A lysine near the N terminus of the target, an archaeal CMP/dCMP-type deaminase domain-containing protein, stood out in this site. In the starting model it lay among aromatic rings from both chains of an antibody Fv, with its charge paired to an aspartate. All structures and binding effects described here were predicted by computation, and none was measured in a laboratory.

Target sequence: MKLLKLTEEDKKLIDAARNIITQNKIQNNKISCTVGAALISGNKTYKGINLQIETSAPTSICAEMAAIAQMVSSGAKMIRIIVAVRANSKTRWDVFQPCGACRHIISQFGNPWVIISRTGKARLSELYPMPVK

Starting Fv: VH: DVQLQESGPSLVKPSQTLSLTCSVTGDSVSSGFWSWIRKFPGNRLEYMGFVSVGENAYYNPSLKSRISITRDTSKNQYYLDLNSVTTEDTATYYCANDELEYWGQGTLVTVSA VL: DIVLTQSPATLSVTPGNSVSLSCRASQSVLDELHWYQQKSHESPRLLIKYADELESGIPSRFSGSGSGTDFTLSINSVETEDFGMYFCQQDFSHPYTFGGGTKLEIK

Structure prediction before any mutation:
């Protein structure tokens, strides 16, 4: 797998994904919002937060999808870079690799760089080499 | 539990090539990023560069024309070559993993006629 | 290159007292700022990563704070084993750079 070291732009995107988690004020034990996502399309950043619905997993929304929906709603259509972060606190966080469903959804908007760790990124095609057409 | 250990000569003459080996246990050099750092007399630390998968490498611009970092995945080792050394290259050389969490013990290399 | 300026260069302290060490970056590094301890004849030891994350196995008397350009390493109730050099390091932008160090010594 071809792996590249993160740039300043990538690290700023991770920071944006971390910060979106703290902006939501939902406080109950039935909804969890611990994953933030950020993506770049062209030179604009779009962000999303997950909605984990504890009483019905199928109604939950992943953070990547929320960020992509924001991008599409603004008229943009190609992802250049995307990241998701899971955080329980400022000091307990890490990069959250996209699940299979999110890899498929991302693939509909190009072959972006996907940040897969605090230090490295790979092309989506390295993570999802045989997409369903 | 990652461990790194430097090996190589402790004395190198000016204009020669400094060659060091880092032996890694507890992780594989076939993935990730593997770094070299040096500490000059007077406590100045310098990040020298890294090697990665696919022989991707980064070199500090201050060293770019003189430095090479390579790896041998079958031996689980990676290497530093620094060409055309001068007395100003006298330093303690360290190998370290990605994020610089694990460091070797360091090896002092003196460049002297 | 991002310059990291550490102050003071030397800090003399009586064991049991608390201290703060400063690191200032020439431009924002977000929270990509890490703190190392190096005692004589030893390798650097990671203490704090990402400005305020305590590394596993490091005593809780160590803590970090700051973001952007101004960072602080704090040691509550300094112990005799804490004397040595302290370095900050940024990995926000290549080339990665280290600060000039602060020597913590017995008063």

Antibody residues are marked heavy or light and numbered sequentially along each chain, without an antibody numbering scheme. Each variant was made from, and compared with, the best design so far, called the reference.

## Variant 1: light Phe92

Light Phe92 to Trp was predicted to impair binding severely. In CDR-L3, the phenylalanine had rested against target Glu8, Lys11 and Lys12 on a helix, with a backbone hydrogen bond to Lys11. The variant could not be placed reliably on the target, so poor accommodation of the larger indole was only a possible explanation.

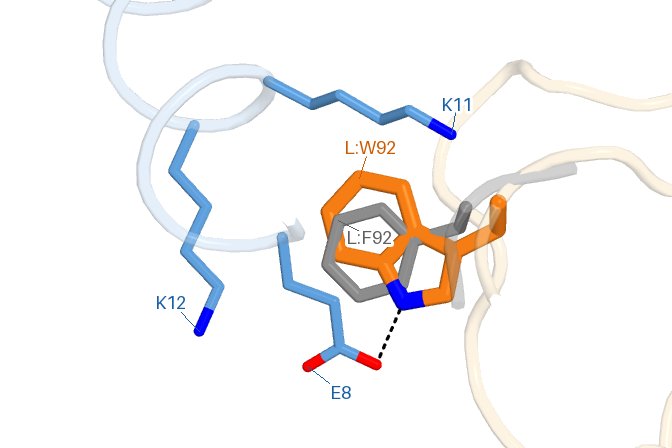
Light Phe92 to Trp, with the old side chain in gray, the new one in orange, and target Glu8, Lys11 and Lys12 in blue. The close-ups each come from a single predicted structure, whose polar contacts are dashed; the description keeps to bonds found in a majority of the models.

## Variant 2: heavy Asp98

With heavy Asp98 to Tyr, predicted affinity fell sharply. This CDR-H3 aspartate had formed a salt bridge with target Lys5, the lysine among the rings, and had both touched and hydrogen-bonded to target Thr119. No dependable binding geometry emerged, plausibly because a bulky, neutral ring could not replace the charge partner.

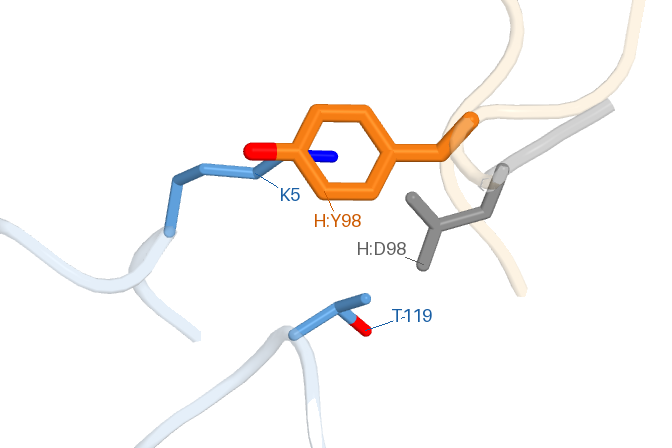
Heavy Asp98 to Tyr, laid onto the earlier design's pose beside target Lys5 and Thr119.

## Variant 3: light Tyr50

Light Tyr50 to Phe caused a large fall in predicted affinity. The CDR-L2 tyrosine had lain against target Arg118, and removing just its hydroxyl left the modelled complex uncertain. That hydroxyl had shown no hydrogen bond to the target, so the contacts did not explain the loss.

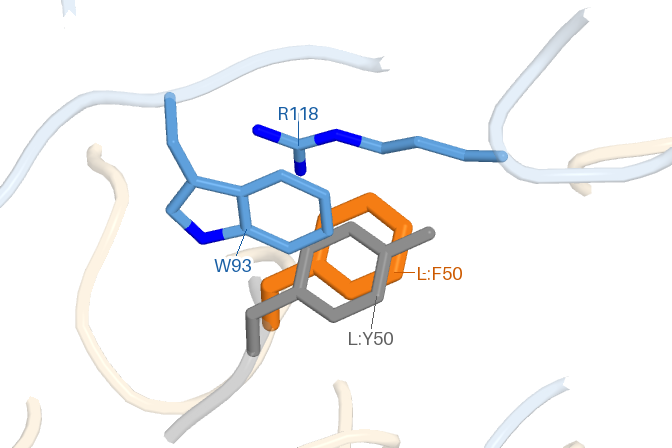
Light Tyr50 to Phe, with target Trp93 and Arg118.

## Variant 4: heavy Val53

Heavy Val53 to Asp was predicted to improve binding and was carried into the reference. The CDR-H2 valine had packed against target Leu3, whereas the aspartate only grazed target Met1, Lys2 and Leu3. An acid may have suited the positive charge of the N terminus and Lys2, although no salt bridge appeared.

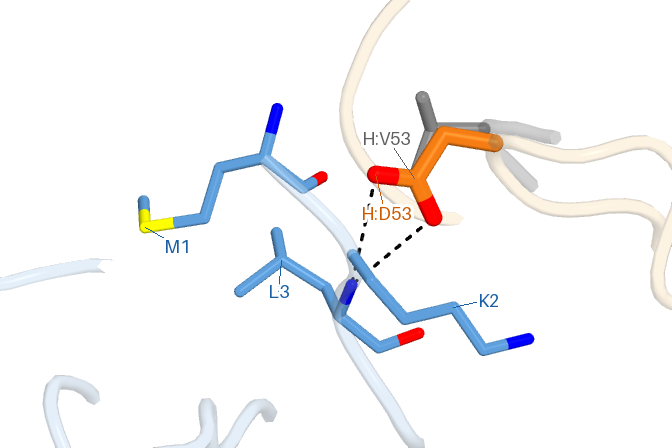
Heavy Val53 to Asp, with target Met1, Lys2 and Leu3.

## Variant 5: heavy Asp98

Predicted affinity fell steeply with heavy Asp98 to Glu. Glutamate kept the hydrogen bond and packing with target Thr119 but lost the salt bridge to target Lys5, and neighbouring heavy Glu99 lost its own contact with Thr119. Since the charge was unchanged, the extra methylene probably moved the carboxylate out of position.

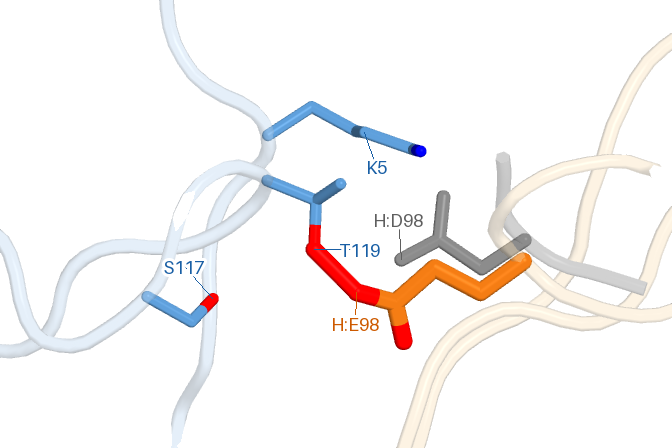
Heavy Asp98 to Glu, with target Lys5, Ser117 and Thr119.

## Variant 6: heavy Ser31

Heavy Ser31 to Arg left predicted affinity about the same and was not kept. Neither side chain at this CDR-H1 position made a consistent contact with the target, so the added charge apparently had little to act on.

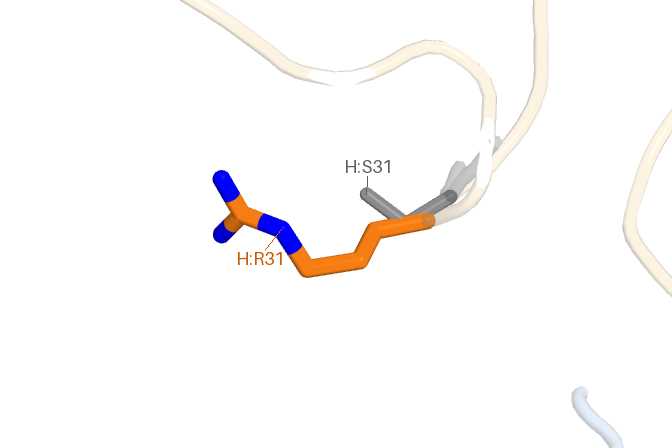
Heavy Ser31 to Arg, with no target residue near enough to be drawn.

## Variant 7: heavy Tyr58

Predicted affinity rose with heavy Tyr58 to Glu, which joined heavy Asp53 in the reference. The CDR-H2 tyrosine had made no persistent target contact, while the glutamate just reached target Lys5. With so marginal a contact, longer-range attraction to the lysine seemed a likelier cause than packing.

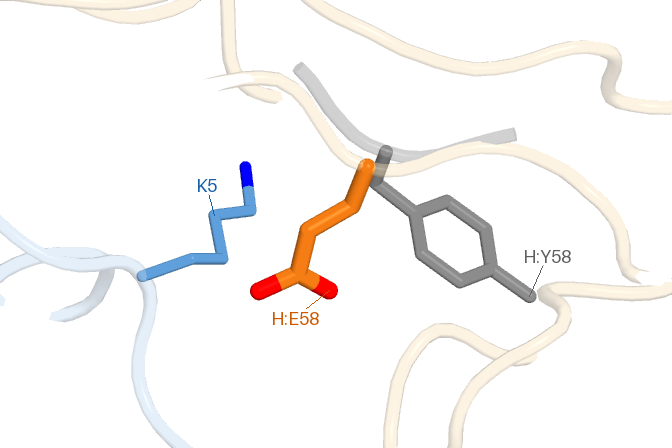
Heavy Tyr58 to Glu, with target Lys5.

## Variant 8: heavy Ser52

Heavy Ser52 to Gly made little difference to predicted binding, so the serine stayed. Its faint contact from CDR-H2 to target Leu3 disappeared, as did the packing of heavy Phe33 against target Thr119. Neither contact seemed to contribute much.

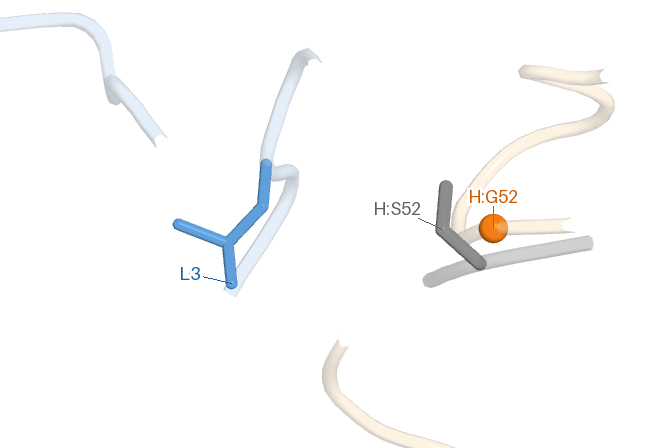
Heavy Ser52 to Gly, with target Leu3.

## Variant 9: light Phe92

Light Phe92 to Asp was predicted to impair binding greatly. The reference ring had covered target Glu8, Lys11 and Lys12, and the variant gave no trustworthy arrangement of the complex. Nearby lysines can make an acid look attractive, but their long stems also offer nonpolar surface. Together with the tryptophan result, this suggested a need for a ring of phenylalanine's size.

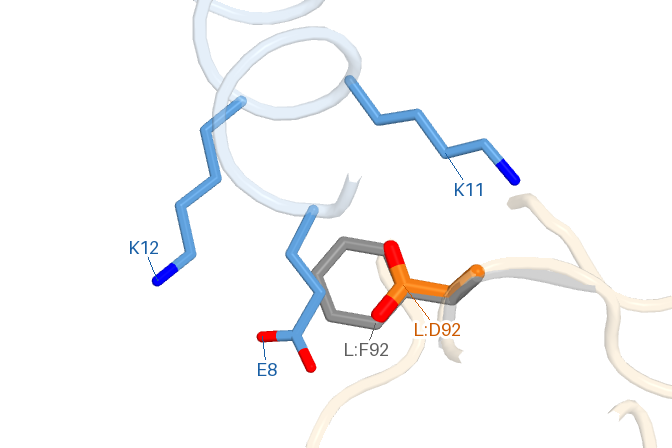
Light Phe92 to Asp, laid onto the earlier design's pose beside target Glu8, Lys11 and Lys12.

## Variant 10: heavy Phe50

Predicted affinity held roughly level with heavy Phe50 to Leu, and the reference was unchanged. Both side chains packed from CDR-H2 against target Lys5, suggesting that an aliphatic group could do the ring's job. Heavy Asp53 also gained a hydrogen bond to the backbone of target Met1, without evident net benefit.

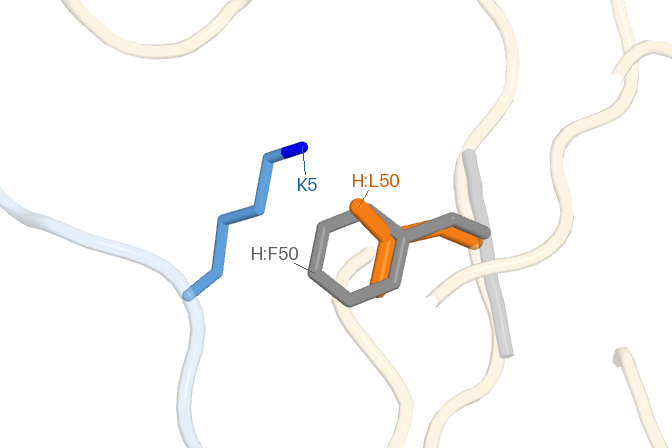
Heavy Phe50 to Leu, with target Lys5.

## Variant 11: heavy Asp98

Heavy Asp98 to His brought a steep fall in predicted affinity. Where aspartate had engaged target Lys5 and Thr119, the histidine variant had no reliable placement. Histidine can form hydrogen bonds but offers no negative charge, and all the replacements here pointed to a need for both acidity and short reach.

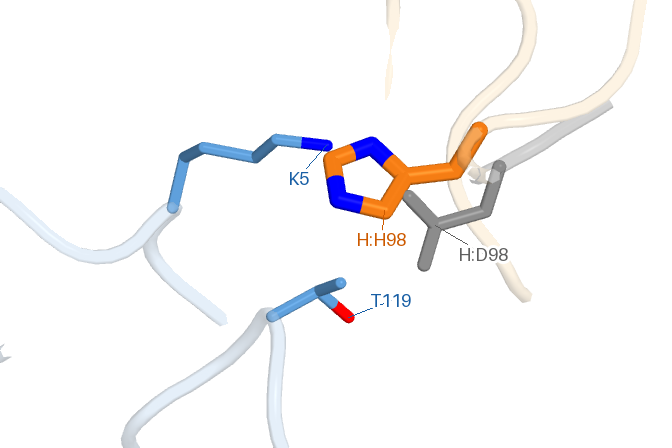
Heavy Asp98 to His, laid onto the earlier design's pose beside target Lys5 and Thr119.

## Variant 12: heavy Phe33

Heavy Phe33 to Leu was predicted to impair binding severely. This CDR-H1 ring had spanned two target loops, touching Leu3, Leu4 and Lys5 in one and Thr119 and Gly120 in the other. The variant's binding mode was uncertain, but leucine may have lacked the broad, flat face needed to bridge them.

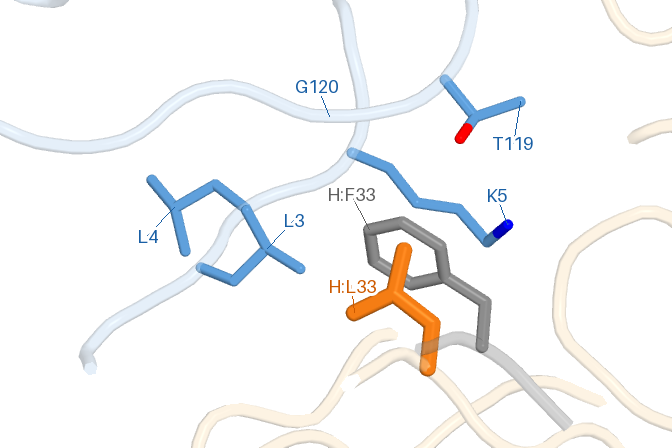
Heavy Phe33 to Leu, with target Leu3, Leu4, Lys5, Thr119 and Gly120.

## Variant 13: light Ser93

With light Ser93 to Asp, predicted affinity fell. The CDR-L3 serine had sat against target Glu8 and hydrogen-bonded to it. Aspartate put a negative charge beside that carboxylate instead, probably exchanging a favorable interaction for repulsion.

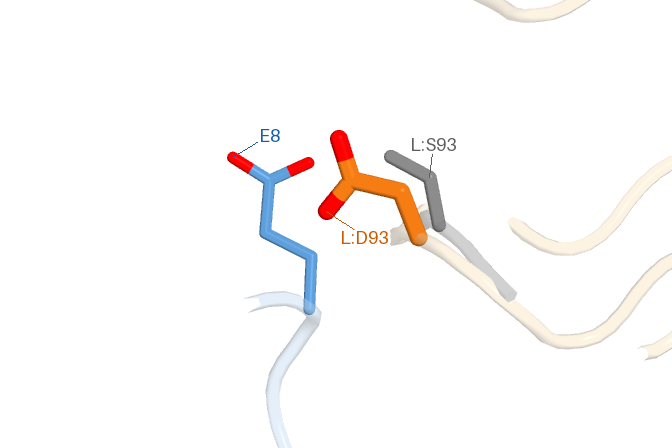
Light Ser93 to Asp, with target Glu8.

## Variant 14: heavy Ser52

Heavy Ser52 to Ala was predicted to leave binding essentially unchanged and was not adopted. Alanine brushed target Leu3 much as serine had. As with glycine, the result suggested that the hydroxyl was dispensable.

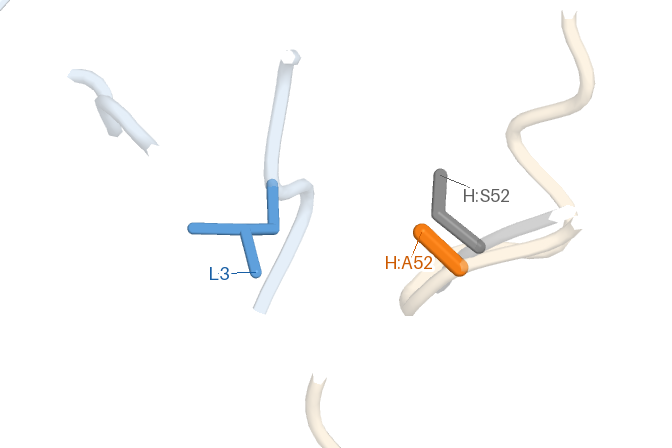
Heavy Ser52 to Ala, with target Leu3.

## Variant 15: light Glu32

Light Glu32 to Tyr was predicted to improve binding, and the variant became the reference. In the previous reference, this CDR-L1 glutamate had both packed against target Lys11 and formed a salt bridge with it. Tyrosine gave up the bridge but kept the packing, while light Phe92 regained its backbone hydrogen bond to Lys11, present at the start but since lost. The ring may have held the lysine in a better position for that bond.

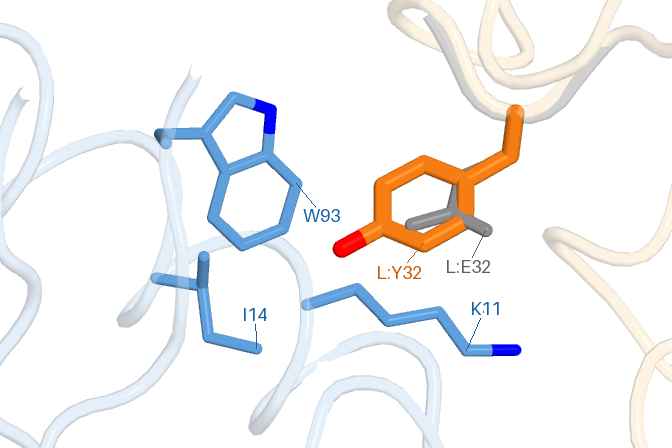
Light Glu32 to Tyr, with target Lys11, Ile14 and Trp93.

## Variant 16: heavy Asn56

Predicted affinity scarcely moved with heavy Asn56 to Glu, so the asparagine remained. From CDR-H2 it had skimmed target Leu3 and Leu4, and glutamate skimmed only Leu4. Unlike the earlier acids in this loop, it touched no positive group, which may explain the lack of gain.

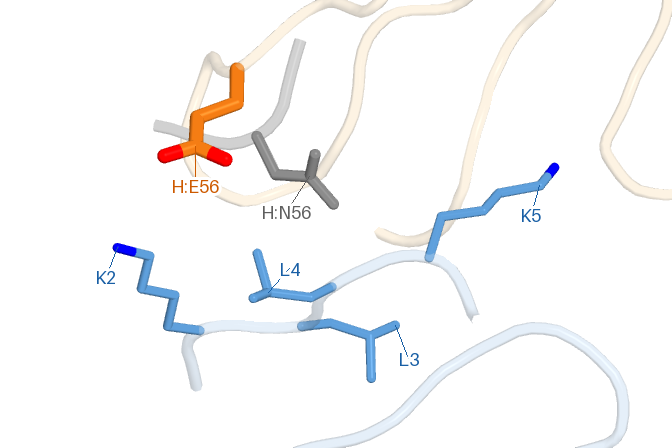
Heavy Asn56 to Glu, with target Lys2, Leu3, Leu4 and Lys5.

## Variant 17: light Tyr32

Light Tyr32 to Asp made predicted affinity fall sharply. Aspartate still packed against target Lys11, and both it and light Asp91 gained salt bridges to that lysine, but the backbone hydrogen bond from light Phe92 was lost. As with glutamate here, charge pairing seemed to be worth less than a ring plus that bond, perhaps because burying carboxylates means stripping away their water.

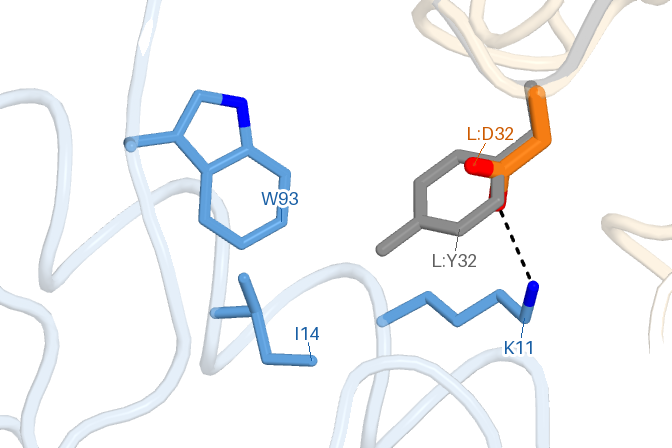
Light Tyr32 to Asp, with target Lys11, Ile14 and Trp93.

## The final design and what the target favored

The best design was variant 15, combining heavy Val53 to Asp, heavy Tyr58 to Glu and light Glu32 to Tyr. Its predicted binding was far better than that of the starting Fv, and its interface was modelled with confidence.

Final Fv: VH: DVQLQESGPSLVKPSQTLSLTCSVTGDSVSSGFWSWIRKFPGNRLEYMGFVSDGENAEYNPSLKSRISITRDTSKNQYYLDLNSVTTEDTATYYCANDELEYWGQGTLVTVSA VL: DIVLTQSPATLSVTPGNSVSLSCRASQSVLDYLHWYQQKSHESPRLLIKYADELESGIPSRFSGSGSGTDFTLSINSVETEDFGMYFCQQDFSHPYTFGGGTKLEIK

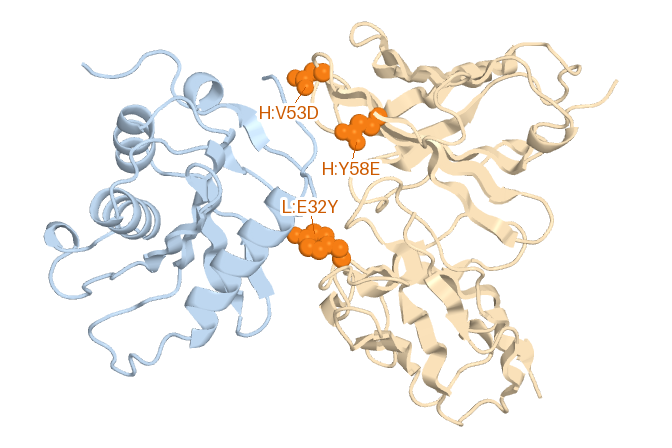
The whole final complex, with the target in pale blue, the Fv in pale orange and the side chains that differ from the start as orange spheres.

Around target Lys5, the predictions favored a short acid at heavy 98, a broad ring at heavy 33 and a hydrophobic side chain, Phe or Leu, at heavy 50. Acids at heavy 53 and 58 helped near the target's positive groups, while the substitutions tried at heavy 31, 52 and 56 made little difference.

Along the target helix, they favored light Tyr32 and Phe92 against Lys11, with the backbone hydrogen bond intact, and a neutral hydrogen-bond donor, light Ser93, beside Glu8. Against target Arg118, light 50 favored Tyr over Phe. The final model also paired light Asp31, Asp52 and Glu53 with target Arg18, Arg92 and Arg118, respectively, and set light Tyr96 against target Lys5, though no variant tested those antibody positions.

The predictions argued against replacing heavy Asp98, even with Glu, against changing the size of heavy Phe33 or light Phe92, and against acids at light 32, 92 or 93. On this lysine-rich site, they favored added negative charge at the rim and well-fitted rings against the central lysines.